Designing a Minibinder for a HicB Family Antitoxin

How can a small helical protein grip a surface that is partly greasy and partly charged? The site on this target, a type II toxin-antitoxin system HicB family antitoxin from Peptoniphilaceae, spans strands and helices where aromatic and aliphatic side chains lie among acidic and other polar groups. A binder must cover the nonpolar patches without depriving the polar groups of partners. All structures and binding effects here come from computation, not measurement.

Target sequence: MAISQDVKAYPIYLKKIDGFYAVWNDSIPIATQGKTLEEALYMAKDAIELMAYDAFCNGEKIIDPDENVETEDDYDFKNFVVCDLYRYVRLDNENKVKKNCTIPESLAKAAENRGINFSKVLTYALEKEMEMV

Starting binder, 76 residues: MRERIREFIEDLRRVFAGDFDFQIPSPPESMEELEEMLEEFEEELQRVVDSPRKRRLYKWQFRKILVEYLLELSKQ

Predicted starting complex, target first:
């Protein structure tokens, strides 16, 4: 069994503060926290996967792990978290909503006869409209 | 560091054309305060932002700023 090319291990640093664990990696960058070590590791994984999703949505390259990354801050632990870099992209492709709207009947019929995908056209139009804001 | 919080909130106000009505807070002094601030922030996000994924991204960005502040404070 092969591990997907989109699954990578990222280094992170952790420090105990006031009964919490702070976790960070300045090169990605991420910073988050958890009440337990388990929670902090989960939060770090999720943060990296979210940042990968953000990069994907912006057409930017996802920052690769550098196992030799260092930090200038004091820390208690250095650890690695295994991240699925396309997790949120796949979830996004599965999470769609229905929106009710009305359009001129003759236009709707013409579009249907031409096999136009209403959802795809609407999505594109909304993306363009949001760019003008 | 206090400027980063203000700039982040002001950026969100611009993104949402002033509809984002979150009072710019003083920086947190503890993890407990950080969590309280994130809960209040999420309440306003739910009112203004329809996309669950965008809400999650904005909350992570704010959390990052707050944790970084507490990390700097711990060095003093």

In the starting model, the binder's helix 3 runs from the target's helical region, around Y53 and Y88, across the strand residues A31, T32 and Q33, to K15 and D73. The binder's helix 2 adds contacts with target F20, A22 and Q33. Each step alters the incumbent, the best design so far, and is compared with it.

Step 1. Briefly, what does R63H do to modelled binding? Prediction: it impairs it greatly. Binder R63, in helix 3, lies against target T32 and M43 and hydrogen-bonds to Q33. Histidine keeps a bond to Q33 but loses T32 and M43, and binder S74 loses its bond to target K15. Arginine's reach probably matters, since the hydrogen bond alone does not suffice. The starting design stays.

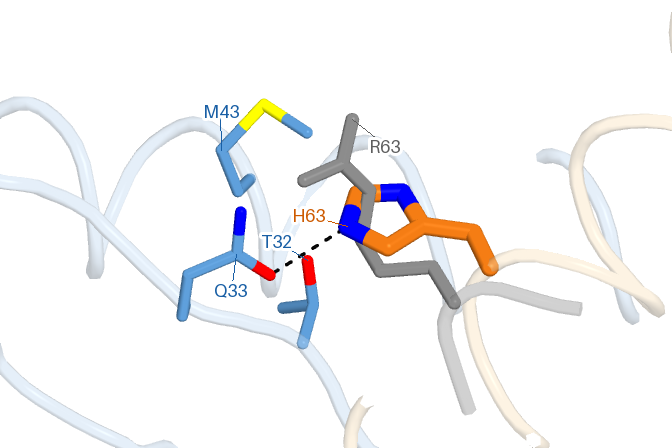
R63H beside target T32, Q33 and M43, with the old side chain gray, the new one orange and target residues blue. These views use one predicted model apiece and draw its polar contacts as dashes; some don't hold up in repeat predictions, and the text doesn't count them.

Step 2. How does E35Q/R63Y compare with the incumbent in predicted affinity? Prediction: it falls far short. Binder E35, in helix 2, had touched target F20, and binder R63 had spanned target T32, Q33 and M43. The variant cannot be placed on the target with confidence, so there are no new contacts to interpret. Losing R63 is a plausible cause, though E35Q may contribute. Both are dropped.

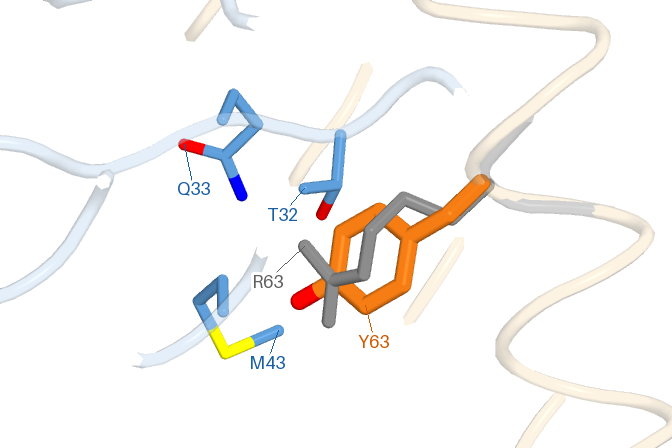
R63Y with target T32, Q33 and M43.

Step 3. What is K75R likely to do to binding? Prediction: likely enhance it. Near the end of helix 3, binder K75 forms a salt bridge with D73 in a target loop. Arginine keeps the bridge and also rests against D73, perhaps because its broad guanidinium group offers more surface. Elsewhere, binder M31 gains target I17 and binder W60 bonds to the backbone of target A47. K75R enters the incumbent.

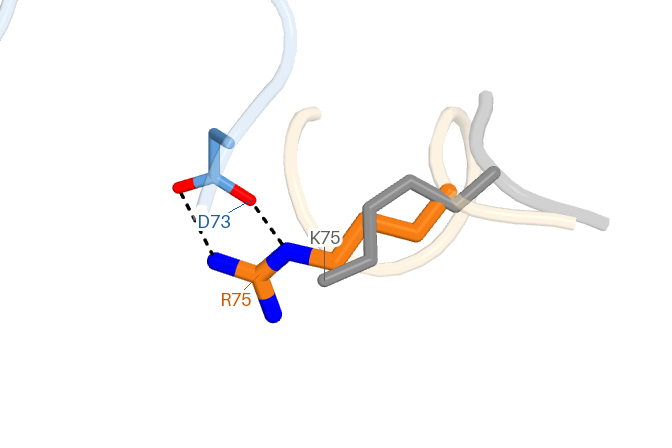
K75R with target D73.

Step 4. Hypothetically, would D19R/Q23E make binding worse or better? Prediction: neither, to any clear degree. Both positions lie in a binder loop and have no lasting contact with the target before or after. Charge changes away from the interface apparently count for little here, and neither is kept.

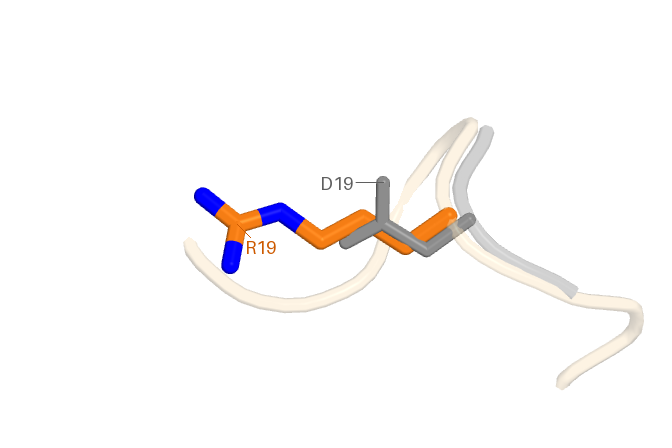
D19R, with the old binder laid onto the new pose and no target residue close enough to draw.

Step 5. Does W60M/R63L favour binding or disfavour it? Prediction: it strongly disfavours it. In helix 3, binder W60 covers target A47, L50, M51 and D54. Methionine retains the nonpolar contacts but loses D54 and the bond to the A47 backbone. Leucine at binder 63 only grazes target A31, T32 and Q33 and cannot hydrogen-bond through its side chain. Step 1 casts suspicion on R63L, but the effects are not separated. The incumbent stands.

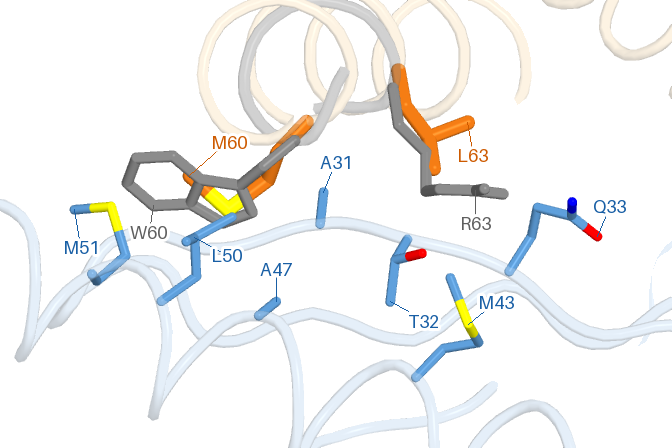
W60M/R63L with target A31, T32, Q33, M43, A47, L50 and M51.

Step 6. What consequence does L71F/S74E have for target engagement? Prediction: probably much weaker engagement. Binder L71, in helix 3, sits on target A22 and W24, whereas phenylalanine meets I17 and W24. Glutamate at binder 74 turns a hydrogen bond with target K15 into a salt bridge. However, binder M31 loses target I17, A22 and Q33, which suggests that the larger side chains displace helix 2. Neither change is retained.

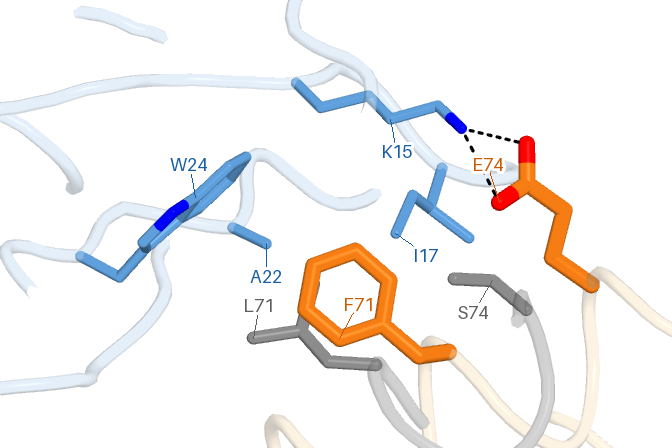
L71F/S74E with target K15, I17, A22 and W24.

Step 7. In brief, how does R53K/K64W affect modelled binding? Prediction: it impairs it. In helix 3, lysine at binder 53 keeps arginine's contact with target Y53 and forms a salt bridge to D92. Tryptophan at binder 64 keeps target P29 and adds A31. These gains do not explain the decline, but binder E68 now lies near target D26, and losing K64's positive charge may leave that repulsion less well offset. The pair is set aside.

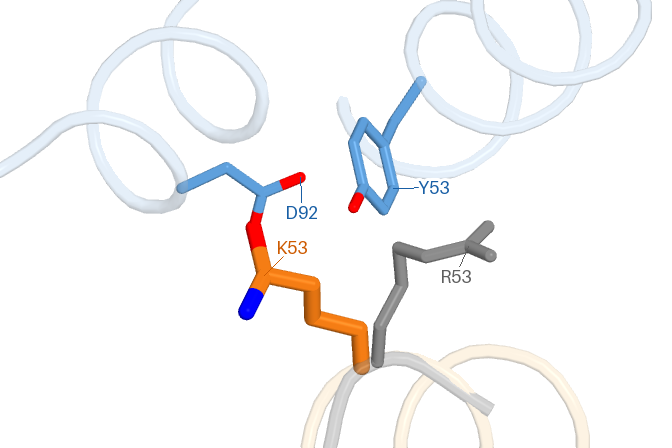
R53K with target Y53 and D92, the old binder laid onto the new pose.

Step 8. How does the predicted affinity of L34W/R75N compare with the incumbent's? Prediction: it falls well below. Tryptophan at binder 34, in helix 2, touches target Q33 as leucine did, but nearby binder M31 loses target I17, A22 and Q33. Asparagine at binder 75 reduces the salt bridge with target D73 to a neutral hydrogen bond. Crowding, lost charge or both could be responsible. The incumbent is unchanged.

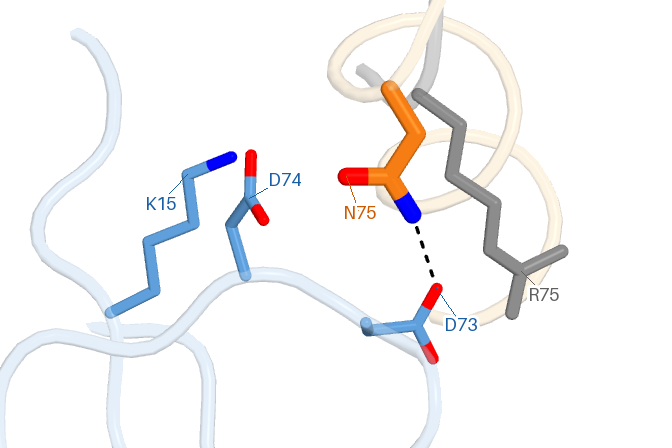
R75N with target K15, D73 and D74.

Step 9. What is the likely effect of R56M on binding? Prediction: likely a large loss. Binder R56, in helix 3, leans on target Y88. Methionine keeps Y88 and adds L50, while binder L57 loses target Y53. That exchange hardly accounts for so large a drop. With target D46 and D92 in this region, the missing positive charge is a reasonable guess. R56 stays.

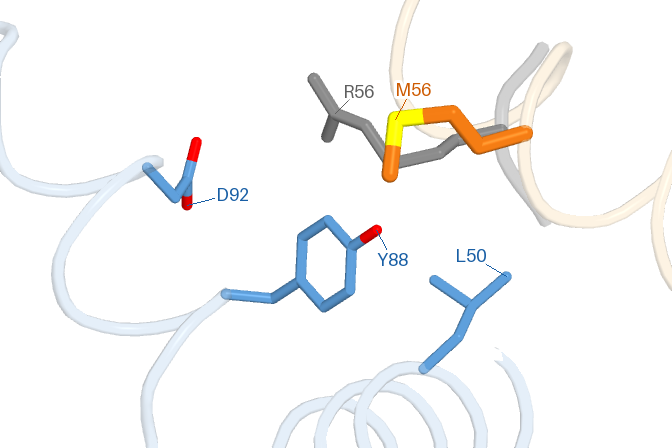
R56M with target L50, Y88 and D92.

Step 10. Would E42G/W60A make this a worse binder or a better one? Prediction: about the same. Binder 42, in helix 2, has no stable target contact as either residue. Alanine at binder 60 gives up tryptophan's broad contact with target A47, L50, M51 and D54 and merely brushes L50, while binder L71 gains target I17. The big ring seems to contribute less than its footprint suggests. Neither change is adopted.

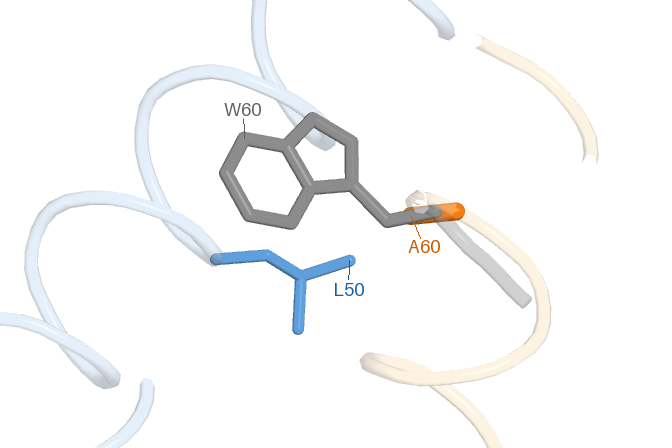
W60A with target L50, the old binder laid onto the new pose.

Step 11. Is binding favoured or disfavoured by R56Y/L57Y? Prediction: heavily disfavoured. In helix 3, tyrosine at binder 56 trades target Y88 for L50, and tyrosine at binder 57 keeps target D54 but loses Y53. Binder W60 also loses its bond to target A47. Adjacent rings may fit poorly here, and R56's charge is again removed, as in step 9. The incumbent holds.

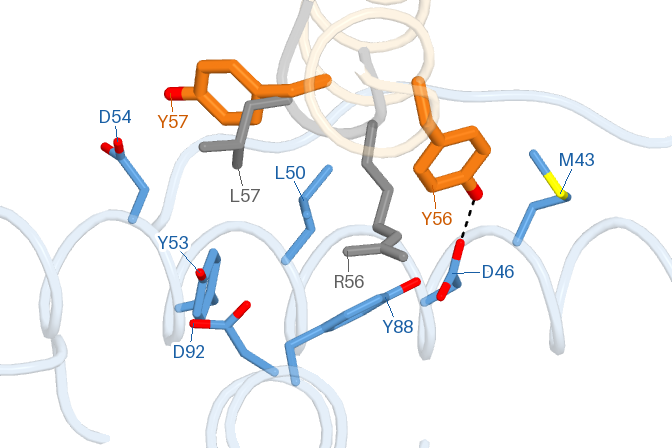
R56Y/L57Y with target D46, L50, Y53, D54 and Y88 among the residues drawn.

Step 12. What follows from L34M/E35K for target engagement? Prediction: probably far weaker engagement. In helix 2, methionine at binder 34 preserves the contact with target Q33. Lysine at binder 35 removes a like-charge pairing with target E39 but scarcely reaches F20, and binder M31 loses target A22 and Q33. A loosened helix 2 may outweigh any electrostatic relief. Both changes are discarded.

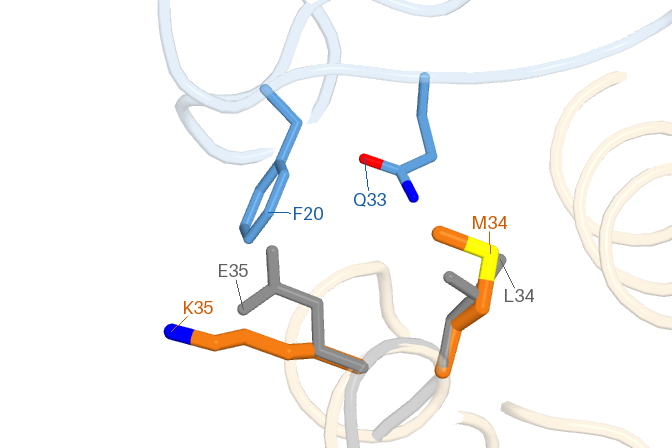
L34M/E35K with target F20 and Q33, the old binder laid onto the new pose.

Step 13. Briefly, what does R53I mean for modelled binding? Prediction: no clear effect. Arginine at binder 53 touches only target Y53, whereas isoleucine nestles among Y53, Y88, L91 and D92, a largely nonpolar patch. Binder R56 gains a salt bridge to target D46 and a hydrogen bond to Y88, but binder W60 loses target D54 and its bond to A47. Gains and losses may cancel, and the change is not kept.

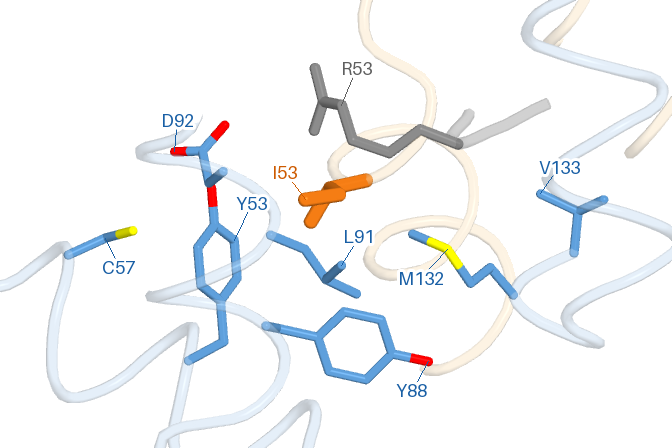
R53I with target Y53, Y88, L91 and D92 among the residues drawn.

Step 14. How does K64N measure up to the incumbent in predicted affinity? Prediction: it falls short. Binder K64 rests on target P29. Asparagine hydrogen-bonds to the backbone of target P29 and A31 and touches I30, while binder W60 loses its bond to target A47. The new bonds bring no net benefit, and together with step 7 this suggests a preference for a long, positive side chain. K64 remains.

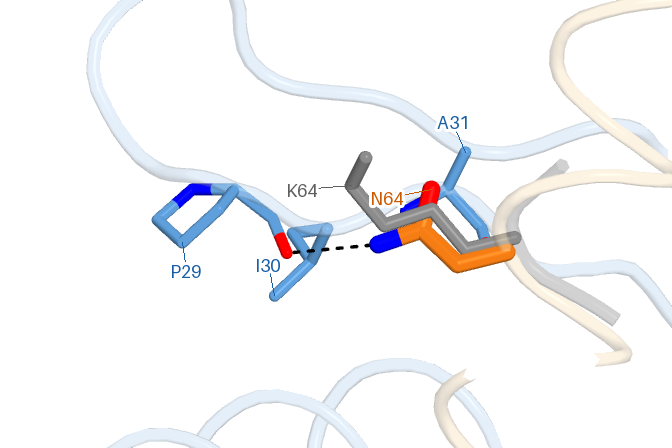
K64N with target P29, I30 and A31.

Step 15. What is D19R/W60S likely to do to binding? Prediction: likely enhance it. Binder 19 stays clear of the target, and serine at binder 60 only skims target A47 and L50, where tryptophan lay extensively. Binder R53 gains target Y88 and L91 and binder P52 gains target E127, though binder L57 loses target Y53. Removing the ring may let this end of helix 3 settle differently, but neither change is tested alone. Both join K75R in the incumbent.

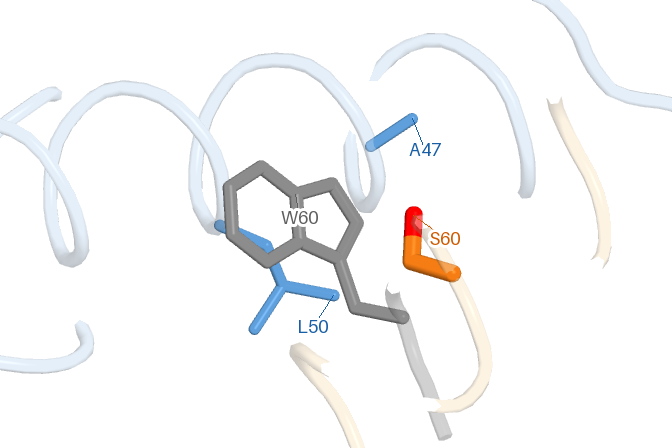
W60S with target A47 and L50.

Step 16. Hypothetically, would K64R worsen binding or improve it? Prediction: neither. In the current incumbent, binder K64 lies along target P29, I30 and A31, and arginine does the same. The result fits the idea that length and positive charge matter here, whichever residue supplies them. Lysine is retained.

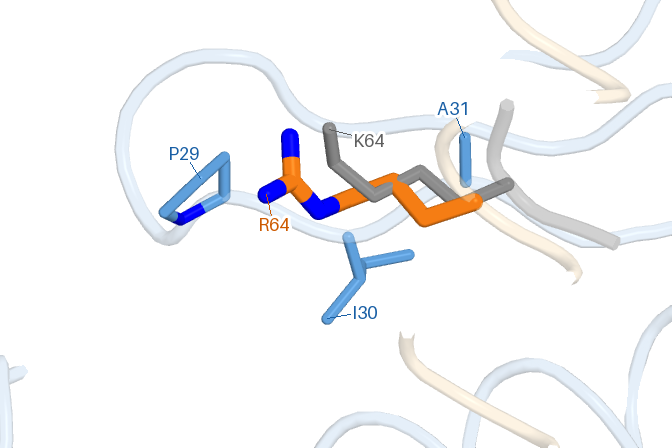
K64R with target P29, I30 and A31.

Step 17. Does D50P favour binding or disfavour it? Prediction: neither, it seems. Binder 50 lies in the loop before helix 3 and makes no persistent target contact as aspartate or proline. The loop apparently tolerates a stiffer, uncharged residue without benefit, so D50 stays.

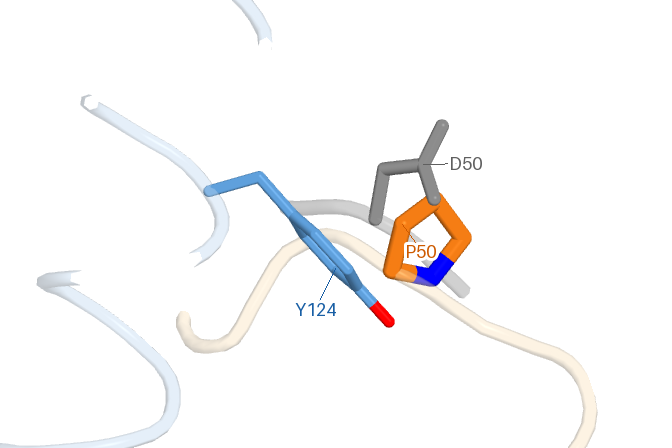
D50P with target Y124.

Step 18. What consequence does R53I/Q61K have for target engagement? Prediction: probably stronger engagement. Isoleucine at binder 53 gives up a salt bridge to target D92 but fits against Y53, Y88, L91 and D92. Binder Q61, in helix 3, hardly reaches target D54, whereas lysine forms a salt bridge with it. R53I alone made little difference in step 13, which points toward Q61K, but that test used an earlier incumbent, so the credit is uncertain. Both are carried forward.

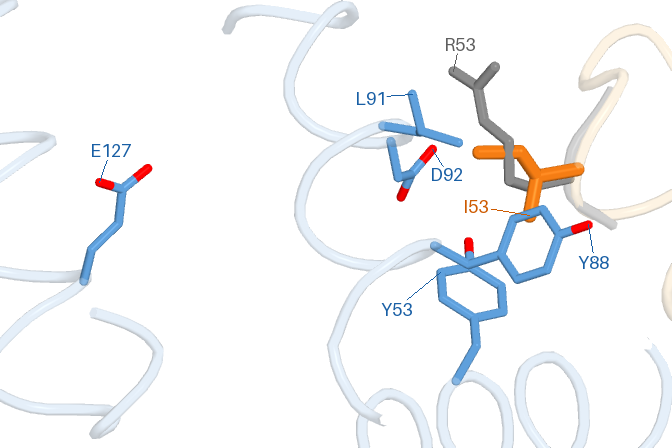
R53I with target Y53, Y88, L91, D92 and E127.

Step 19. In short, how does S60I/R75Y affect modelled binding? Prediction: no clear effect. Isoleucine at binder 60 makes fuller contact than serine with target A47 and L50. Tyrosine at binder 75 loses the salt bridge to target D73 but lies against K15, D73 and D74 and bonds to the D74 backbone. Meanwhile, helix 2 loses contacts with target F20, A22 and Q33, possibly offsetting the gains. Neither change is kept.

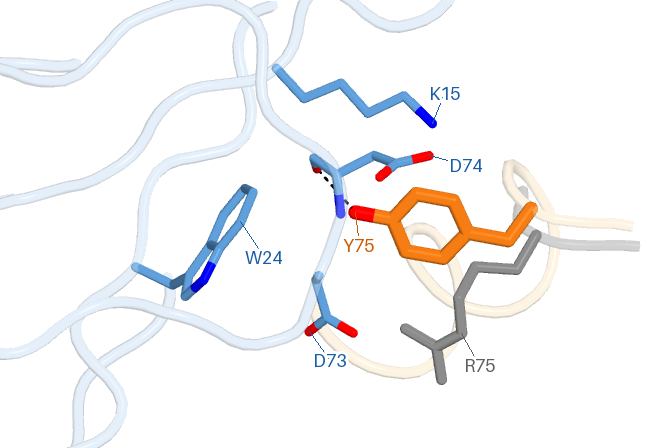
R75Y with target K15, W24, D73 and D74.

The best design overall comes from step 18 and carries D19R/R53I/W60S/Q61K/K75R. It is predicted to bind far better than the start, with a confidently modelled interface.

Final binder: MRERIREFIEDLRRVFAGRFDFQIPSPPESMEELEEMLEEFEEELQRVVDSPIKRRLYKSKFRKILVEYLLELSRQ

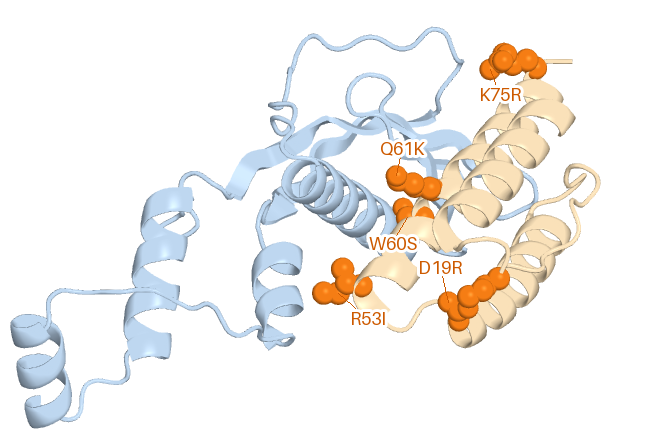
The whole final complex, with the target pale blue, the binder pale orange and side chains that differ from the start as orange spheres.

What does this target want from a binder? The predictions favour a helix 3 rich in long, positive side chains. Binder R63 spans target T32, Q33 and M43, and binder R56 pairs with target D46 and Y88. Every variant replacing either fares far worse. Lysine or arginine suits binder 64, over target P29 to A31, and binder K61 meets target D54. At binder 75, facing target D73, arginine is favoured over lysine.

The nonpolar contacts in the favoured design come from moderately sized residues: binder I53 among target Y53, Y88 and L91, binder L57 on target L50 and Y53, and binder V67 and L71 on the target's strands. Binder S74 bonds to target K15, while binder M31, L34 and E35 hold helix 2 against target F20, A22 and Q33. Binder 60 needs no large ring, and serine serves there.

The predictions argue against removing the charge at binder 56, 63 or 64. They also caution against aromatic bulk at binder 34, 57 and 71, although those changes appear only in pairs. Extra contacts or a new salt bridge do not guarantee a predicted gain, particularly when binder M31 loses its hold on the strands.